# Mutating a nanobody against UPF0235 protein DIU63_07590

Target, UPF0235 protein DIU63_07590 from Pseudomonadota: MWRPVASGIAIRVRLTPRAQRDAVDGLEETPEGPALKARVRAIPESGAANEALERLVADWLGVPKSTVEVTAGGKSRLKTVTVAGSSDSLASRLTAKLAEIGGAKPKRNA

Starting nanobody, numbered sequentially rather than by an antibody scheme: QVQLQESGGGLVQPGGSLRLSCAASGLTSRYIIWSWYRQAPGKERELVATTDTRDSIPQYADSVKGRFTISRDNAKNTVSLQMNSLKPEDTAVYYCNLIRVSGRTGGNYWGQGTQVTVSS

The two are predicted to dock like this:
Amino acid sequence: MWRPVASGIAIRVRLTPRAQRDAVDGLEETPEGPALKARVRAIPESGAANEALERLVADWLGVPKSTVEVTAGGKSRLKTVTVAGSSDSLASRLTAKLAEIGGAKPKRNA
Amino acid sequence: QVQLQESGGGLVQPGGSLRLSCAASGLTSRYIIWSWYRQAPGKERELVATTDTRDSIPQYADSVKGRFTISRDNAKNTVSLQMNSLKPEDTAVYYCNLIRVSGRTGGNYWGQGTQVTVSS
């Protein structure tokens, strides 16, 4: 659902606008393949949902908002979000953040 | 329903090698992100290596690049971590992590961990 690009990584995102809260919810299957499932409160007008998605992804990954851009998908709910930076570092961080979703943690009793 | 079982941990001298394996049971998804994490006493869990079941290039923590190799066998639903040139700072409990596509919460699974100790 992510791939390296010259400036960093590109992430496939399935965006739900008009949601109760901004959140990244894990992975969802789409016709184009697996995608990051994201929700934003913003309405899908005048680029508001895209800007909210950029902020959500930046906050979620812990990177500057200026490094995050919706580069494809325009008015579609299936977006490409590009994050500028080291592709190795960004990919590792993305995977770690996904592993935190759902609250399940290994029990370390043995 | 997905269960993960790690194996291959143990005690090894500095400079030695170990190969960790993780097998998944109850897995029905075709797209999987496999990861290895480790946690040393008193430290936070850290990502060591990750790969997926498609075309993603494996990624590694800087501290293990060139020494560790993640590999997967989709037919057997297993992931492995080849650990070479081991150092005392590699001592930790190593955890297998699996992320799958899910239409609901809970697409994230962890093994119970396997101890790796690098000591003279």
């Amino acid at each position: 659902m992510w791939r390296p690009v010259a400036s960093g990584i590109a992430i496939r995102v399935r965006l739900t606008p008009r949601a109760q809260r901004d959140a990244v919810d894990g992975l969802e299957e789409t016709p184009e393949g697996p995608a990051l499932k994201a929700r934003v409160r913003a309405i899908p007008e005048s680029g508001a949902a895209n800007e909210a998605l950029e902020r959500l992804v930046a906050d979620w990954l812990g990177v500057p908002k200026s490094t995050v851009e919706v580069t494809a998908g325009g008015k579609s709910r299936l977006k490409t979000v590009t994050v500028a930076g080291s592709s190795d570092s960004l990919a590792s961080r993305l995977t770690a953040k996904l592993a935190e979703i759902g609250g399940a943690k290994p029990k370390r009793n043995a | 329903q997905v269960q993960l079982q790690e194996s291959g941990g143990g005690l090894v001298q500095p400079g030695g090698s170990l190969r960790l394996s993780c097998a998944a049971s109850g897995l029905t998804s075709r797209y999987i992100i496999w990861s290895w994490y480790r946690q040393a006493p008193g430290k936070e869990r850290e990502l060591v290596a990750t790969t997926d079941t498609r075309d993603s290039i494996p990624q590694y923590a800087d501290s293990v690049k060139g020494r560790f190799t993640i590999s997967r066998d989709n037919a057997k639903n297993t992931v492995s971590l080849q650990m070479n040139s081991l150092k005392p700072e590699d001592t930790a409990v190593y955890y297998c992590n699996l992320i799958r596509v899910s239409g609901r919460t809970g697409g994230n699974y962890w093994g119970q961990g396997t101890q790796v100790t690098v000591s003279s």

All structures and outcomes here were computed, and no affinity was measured.

## Trial 1: V to F at position 101

This mutation in the binder's CDR3 made the modelled interaction much weaker. V101 had rested against target strand residues L27, E28 and E29, whereas the variant could not be placed reliably. The site may have suited valine's compact shape better than an aromatic ring. The starting sequence remained the working design.

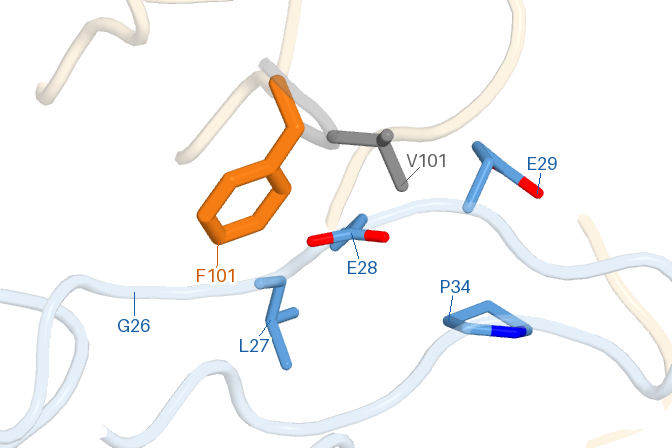
V to F at position 101 near target L27, E28 and E29, with the old side chain gray, the new one orange and target residues blue. These views use one predicted model apiece and draw its polar contacts as dashes; a bond that most other predictions lack is treated as absent in the text.

## Trial 2: Y to R at position 31, R to Y at 54, R to K at 100, S to L at 102

Spread across all three CDRs, these mutations sharply decreased predicted affinity and were dropped. Binder Y31 had hydrogen-bonded to the target's M1 backbone and lain against its L27 and P34, while binder R100 and S102 only grazed L27. Replacing binder R54 removed a positive charge near target R12, but any benefit was outweighed. The variant's position was uncertain, and no single cause could be identified.

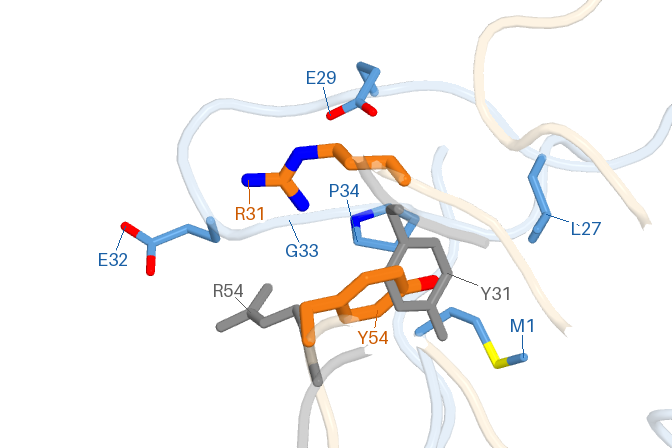
Y to R at position 31 and R to Y at 54, with target M1, L27, E29 and P34.

## Trial 3: I to Y at position 33, S to W at 56, S to G at 102

The predicted effect of these mutations, one per CDR, was strongly negative, and none was kept. The original contacts were all light: binder I33 with target L27, T95 and L98, S56 with target W2, and S102 with target L27. Two new aromatic rings may have crowded the interface, though no dependable model of the complex emerged.

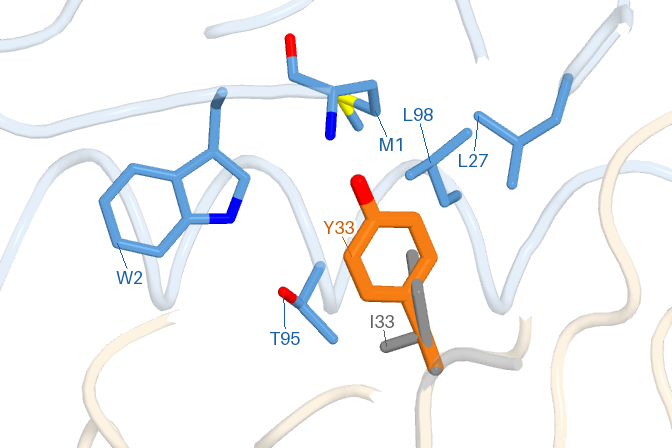
I to Y at position 33, overlaid on the earlier pose, with target W2, L27, T95 and L98.

## Trial 4: T to V at position 50, S to L at 56, V to T at 101, N to H at 108

With these CDR2 and CDR3 mutations the modelled interaction became far weaker, so the working design stood. Binder T50 had touched target T95, and N108 had hydrogen-bonded to the backbone of target A99. The set disturbed both positions and added polarity at the V101 contact, but the variant had no settled placement to show which mattered.

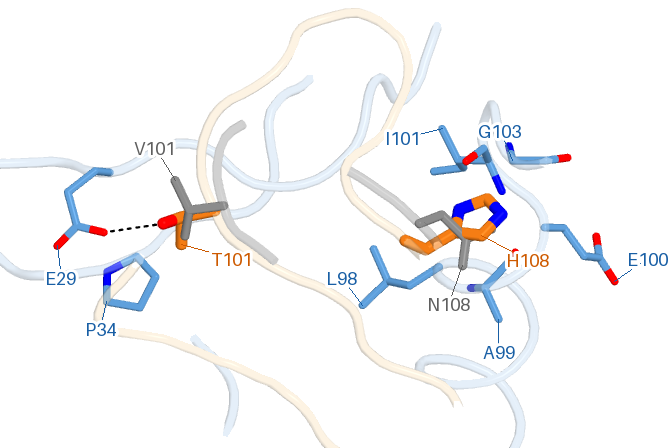
N to H at position 108 and V to T at 101, with target E29, P34, L98 and A99.

## Trial 5: T to I at position 50

This CDR2 mutation was predicted to be harmful and was discarded. Binder T50 had sat against T95 on a target helix, and the variant's placement was uncertain. Isoleucine is larger and lacks a hydroxyl, and either difference could have been responsible.

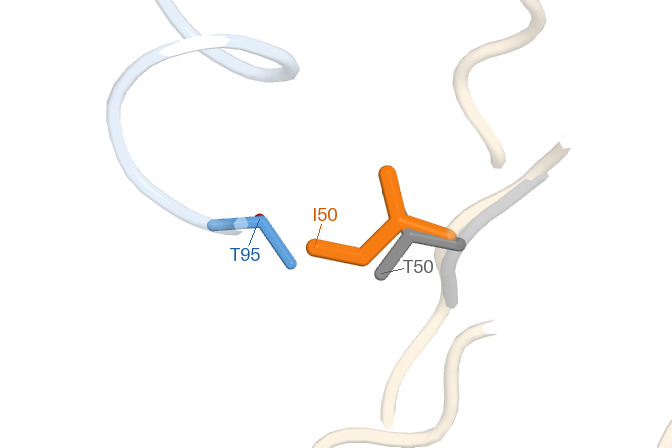
T to I at position 50, overlaid on the earlier pose, with target T95.

## Trial 6: Y to F at position 31, N to M at 97, G to A at 103

Predicted affinity decreased steeply with this CDR1 and CDR3 combination, which was set aside. Phenylalanine lacked the hydroxyl with which binder Y31 presumably bonded to the target's M1 backbone. Binder N97 had only brushed target A99, and binder G103 had no consistent partner, although alanine would restrict the loop's flexibility. Without a reliable complex, these explanations remained open.

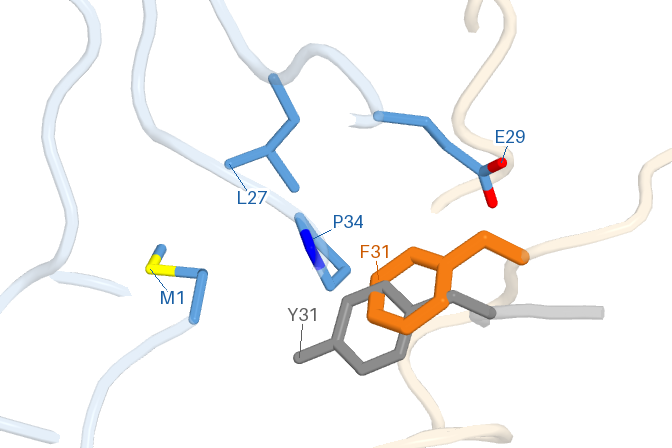
Y to F at position 31, with target M1, L27, E29 and P34.

## Trial 7: V to R at position 101

This CDR3 mutation had a large negative predicted effect and was not retained. Target E28 and E29 might seem natural partners for arginine, yet the variant found no convincing placement. Together with trial 1, this suggested that a compact fit mattered more here than complementary charge.

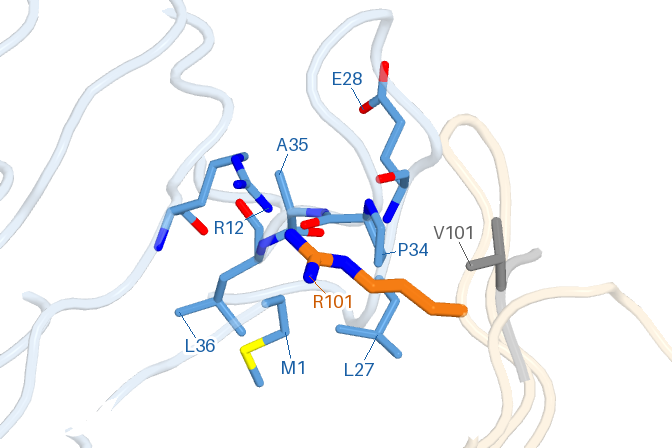
V to R at position 101, overlaid on the earlier pose, with target L27, E28 and P34.

## Trial 8: I to N at position 33, R to T at 54, Q to R at 59

These CDR1 and CDR2 mutations were predicted to be very harmful, and the working design was unchanged. Binder Q59 had lain against target helix residues D88 and A91. Arginine there offered a charge opposite to D88, while threonine at 54 removed a like charge near target R12. Asparagine, however, made the light hydrophobic contact at 33 polar. The variant could not be positioned with confidence, leaving the cause unresolved.

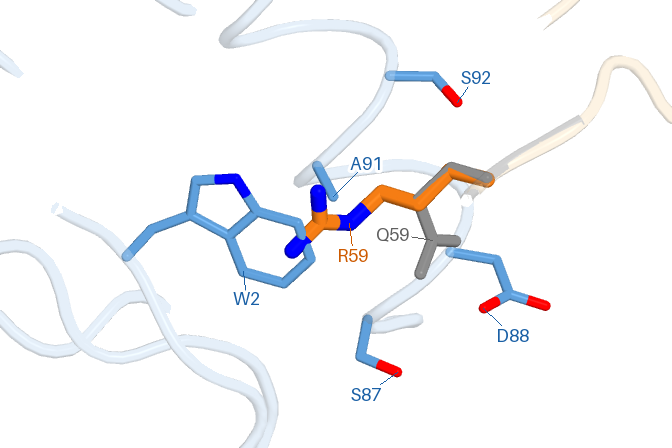
Q to R at position 59, overlaid on the earlier pose, with target D88, A91 and S92.

## Trial 9: N to S at position 108

This CDR3 mutation made the modelled interaction much stronger, and the variant became the working design. Like asparagine, serine touched target A99 and hydrogen-bonded to its backbone. The gains lay elsewhere, in backbone-to-backbone hydrogen bonds from binder S102 to target L27 and from binder G106 to target D25. The shorter side chain probably let the loop settle against the target strand while keeping its hold on the helix.

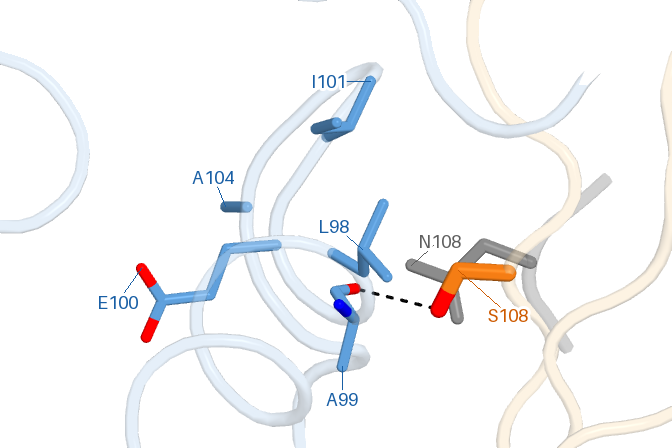
N to S at position 108, with target L98, A99, E100 and I101.

## Trial 10: R to T at position 30, P to T at 58, R to T at 100, G to S at 106

Predicted affinity increased with these mutations across the CDRs, and all were carried forward. Binder G106's backbone bond to target D25 gave way to S106 resting on target L27 and hydrogen-bonding to its backbone. Binder T30 now grazed target E29, while T58 and T100 had no lasting partners.

Elsewhere, binder L47 reached target T95 and I57 reached target W2, though binder D62 approached the like charge of target D88. Binder Y31, Q59 and V93 lost contact with target L27, D88 and R108, respectively. S106 was a plausible contributor, but its effect was not isolated.

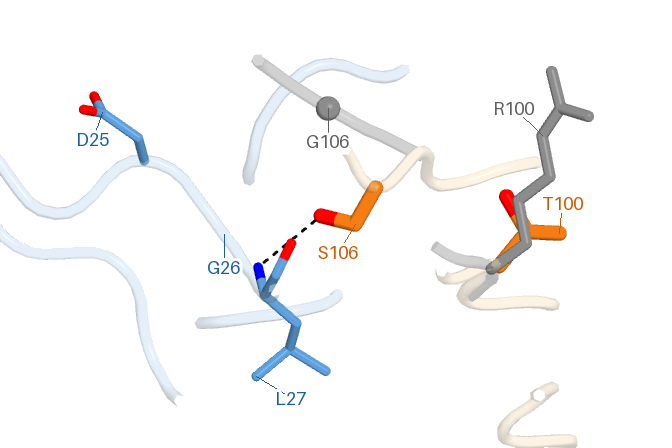
G to S at position 106 and R to T at 100, with the earlier binder overlaid and target D25, G26 and L27.

## Trial 11: Y to G at position 31, I to L at 99, S to Y at 108

The modelled interaction weakened greatly with these CDR1 and CDR3 mutations, which were dropped. Glycine removed the ring that had covered target P34, leucine reshaped the side chain facing target L98 and A99, and tyrosine put bulk where serine had bonded to the target's A99 backbone. Any of these might explain why the variant lacked a reliable placement.

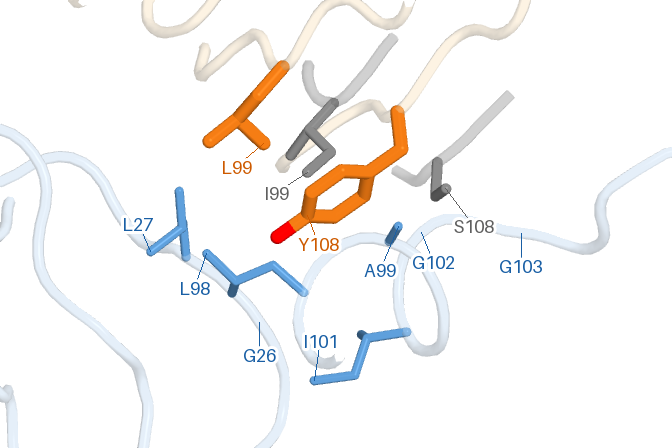
S to Y at position 108 and I to L at 99, with target L27, L98, A99 and I101.

## Trial 12: Y to F at position 31, V to T at 101, R to K at 104

Though chemically conservative, these CDR1 and CDR3 mutations had a strongly negative predicted effect and were not kept. The binder shifted. Its F31 retained target P34 and added L27, but T101 lost target E29, and K104 lost the backbone hydrogen bond that R104 had made with target K37. Binder G103's backbone bond to target E29 also vanished. A new bond from binder W110 to the target's A104 backbone apparently could not offset the looser grip on the strands.

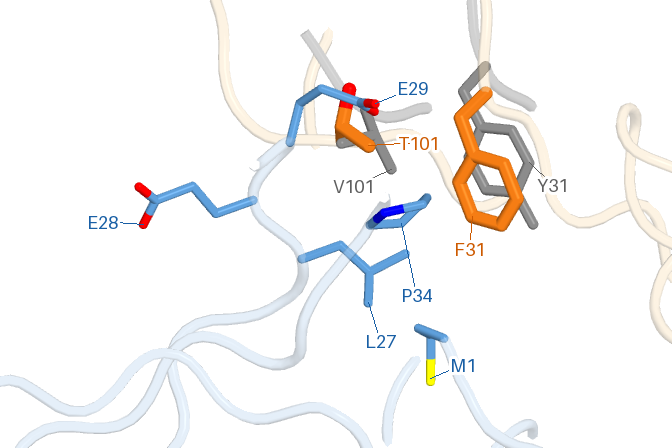
V to T at position 101 and Y to F at 31, with target L27, E28, E29 and P34.

## Trial 13: S to L at position 108

This CDR3 mutation greatly decreased predicted affinity, so serine stayed. Leucine touched target A99 and G102, and binder G103 gained a backbone hydrogen bond to target E29. However, leucine's nonpolar side chain could not reproduce serine's bond to the target's A99 backbone. With trial 9, this pointed to a site preferring a residue both small and polar.

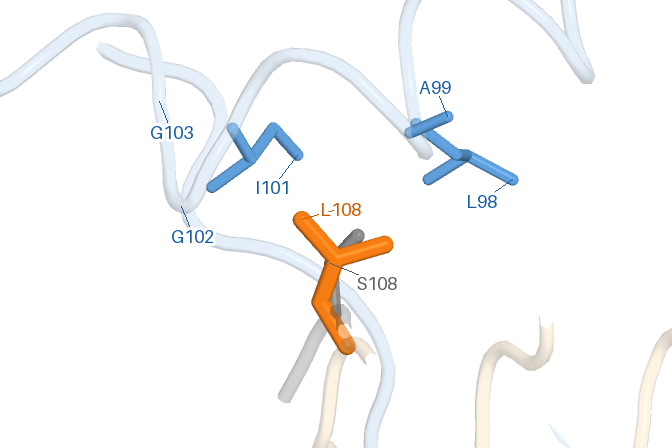
S to L at position 108, with target L98, A99 and G102.

## Trial 14: R to N at position 104, S to F at 106, S to A at 108

These CDR3 mutations were predicted to be highly harmful and were discarded. Binder F106 spread across target G26, L27, L98 and I101, while A108 touched target G102 and N104 skimmed target E28. Yet the old hydrogen bonds to target K37, L27 and A99 were all lost. The wider hydrophobic contact, even with gains at binder R54, Q59 and G103, seemingly did not replace them.

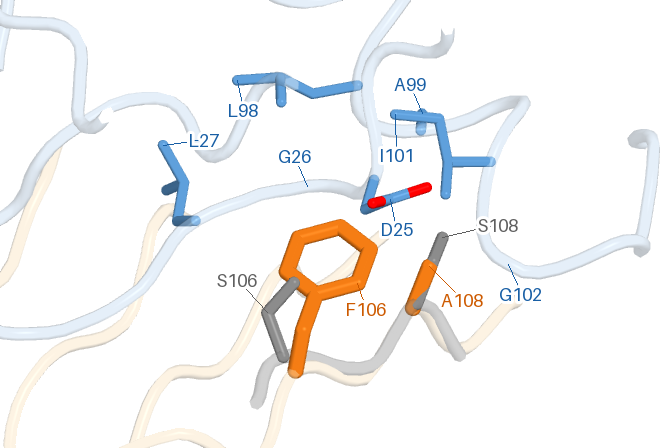
S to F at position 106 and S to A at 108, with target G26, L27, L98, A99 and I101.

## Trial 15: T to S at position 30, T to N at 53, S to T at 56, S to G at 108

The modelled interaction got weaker with this set, which spanned the CDRs and was not adopted. Binder S30 gained a hydrogen bond to target E29, and positions 53 and 56 stayed out of regular contact. Binder G108 lost the bond to target A99 and merely brushed target G102. That loss was the likeliest cause, suggesting that smallness alone was insufficient.

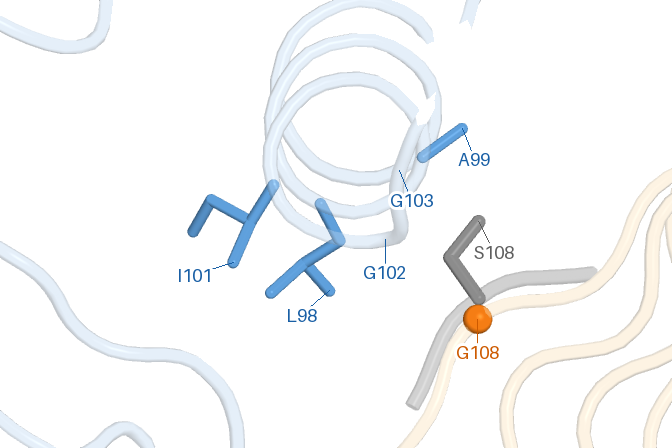
S to G at position 108, with target L98, A99 and G102.

## Trial 16: T to N at position 28, T to S at 53, S to T at 56

These CDR1 and CDR2 mutations were predicted to be helpful, and all entered the working design. None of the positions consistently touched the target before or after, so the contacts did not explain the gain.

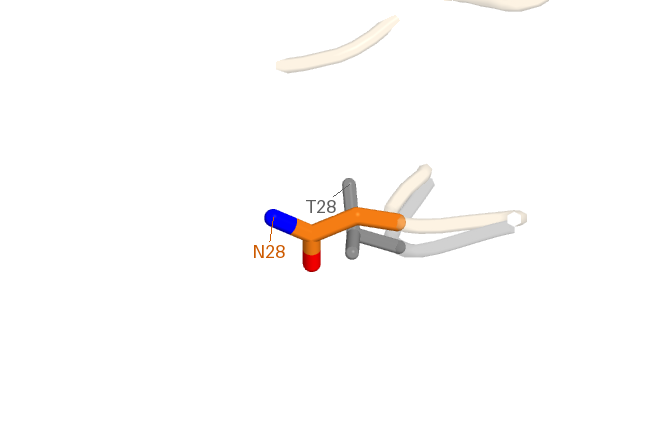
T to N at position 28, with no target residue near enough to be drawn.

## Trial 17: N to T at position 28, I to V at 32, R to E at 54, T to R at 100

Predicted affinity decreased with these mutations across the CDRs, and the working design was retained. In that design binder R54 formed a salt bridge with target E29, whereas E54 shared E29's charge and made no stable contact. The other positions lacked regular partners, making the charge reversal a reasonable suspect, although the set also undid two previously adopted mutations.

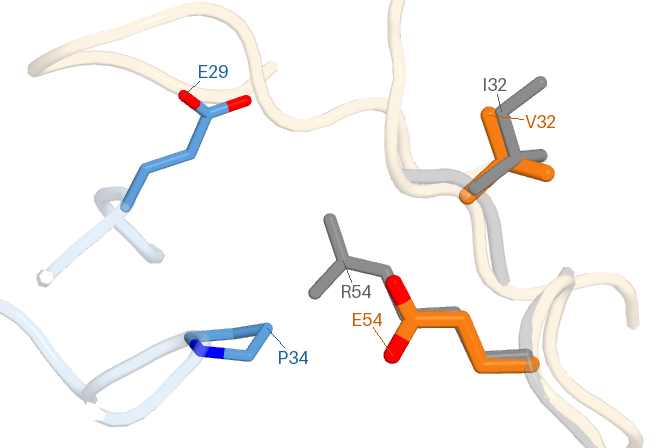
R to E at position 54 and I to V at 32, with target E29 and P34.

## Trial 18: S to Q at position 106

This CDR3 mutation was predicted to be harmless, with no clear benefit, and serine was kept. Glutamine preserved the hydrogen bond to the target's L27 backbone, added bonds to its L98 and I101 backbones, and rested on its G26 instead of L27. Binder T30 also bonded to target E29. The cost of ordering a longer, flexible side chain may have cancelled these gains.

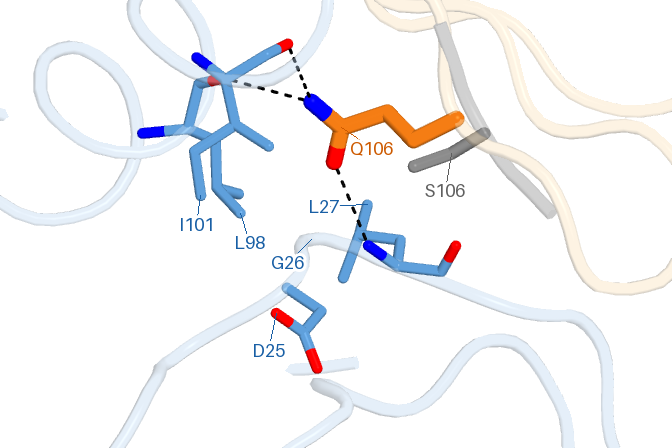
S to Q at position 106, with target G26, L27, L98 and I101.

## Trial 19: Y to L at position 31, R to S at 54, N to Y at 97, I to S at 99

The predicted effect of these mutations across the CDRs was severely negative, and none was carried forward. They removed the ring against target P34, the salt bridge to target E29 and the hydrophobic side chain against target L98 and A99. Tyrosine also added bulk where binder N97 had skimmed target A99. No trustworthy placement emerged to separate these effects.

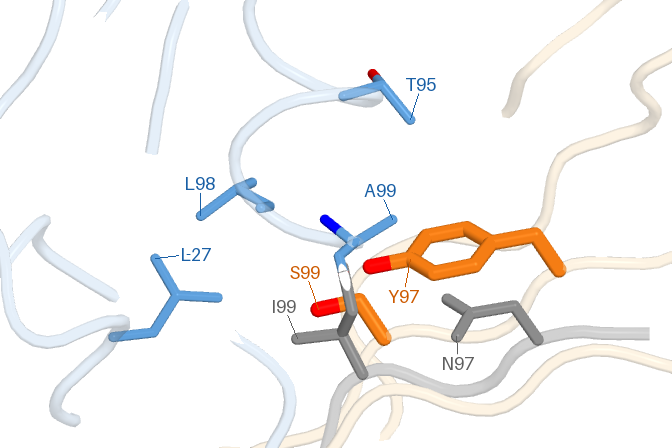
I to S at position 99 and N to Y at 97, with target L27, T95, L98 and A99.

## The final design

The best design combined the mutations of trials 9, 10 and 16. Its modelled interaction was much stronger than the starting nanobody's, and its interface was predicted with confidence.

Final sequence: QVQLQESGGGLVQPGGSLRLSCAASGLNSTYIIWSWYRQAPGKERELVATTDSRDTITQYADSVKGRFTISRDNAKNTVSLQMNSLKPEDTAVYYCNLITVSGRTSGSYWGQGTQVTVSS

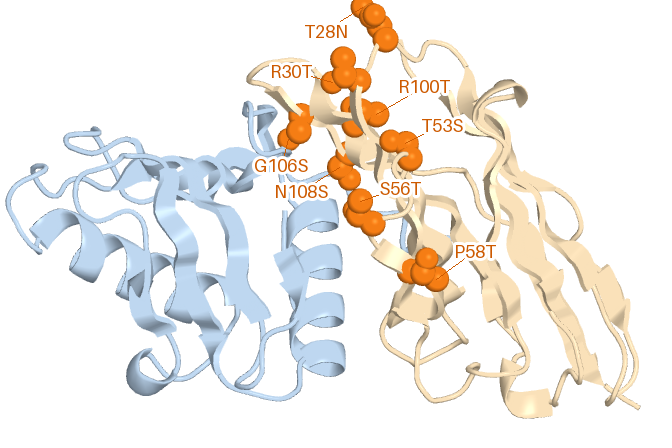
The final complex, with the target pale blue, the binder pale orange and side chains that differ from the start as orange spheres.

## What the predictions favored

The predictions favored a CDR3 bridging the target's L27–E29 strand and its helix at L98 and A99. The firmest evidence supported a small hydroxyl side chain at binder position 108, bonded to the target's A99 backbone, and compact valine at 101. Position 106 accepted serine or glutamine, both bonded to the target's L27 backbone, and threonine was preferred to isoleucine at 50.

Combined mutations gave weaker support for hydrophobic I99 against the target helix, aromatic Y31 against target P34, positive R54 beside target E29, and R104 with its backbone bond to target K37. The binder's framework also contributed, though it was never varied: Y37, L47 and W110 lay along the target helix, R45, Y95 and W110 met target P106, and K65 paired with target D88.

The predictions argued against large side chains at 101 or 108, and against giving up hydrogen bonds to the target's backbone for extra hydrophobic contact.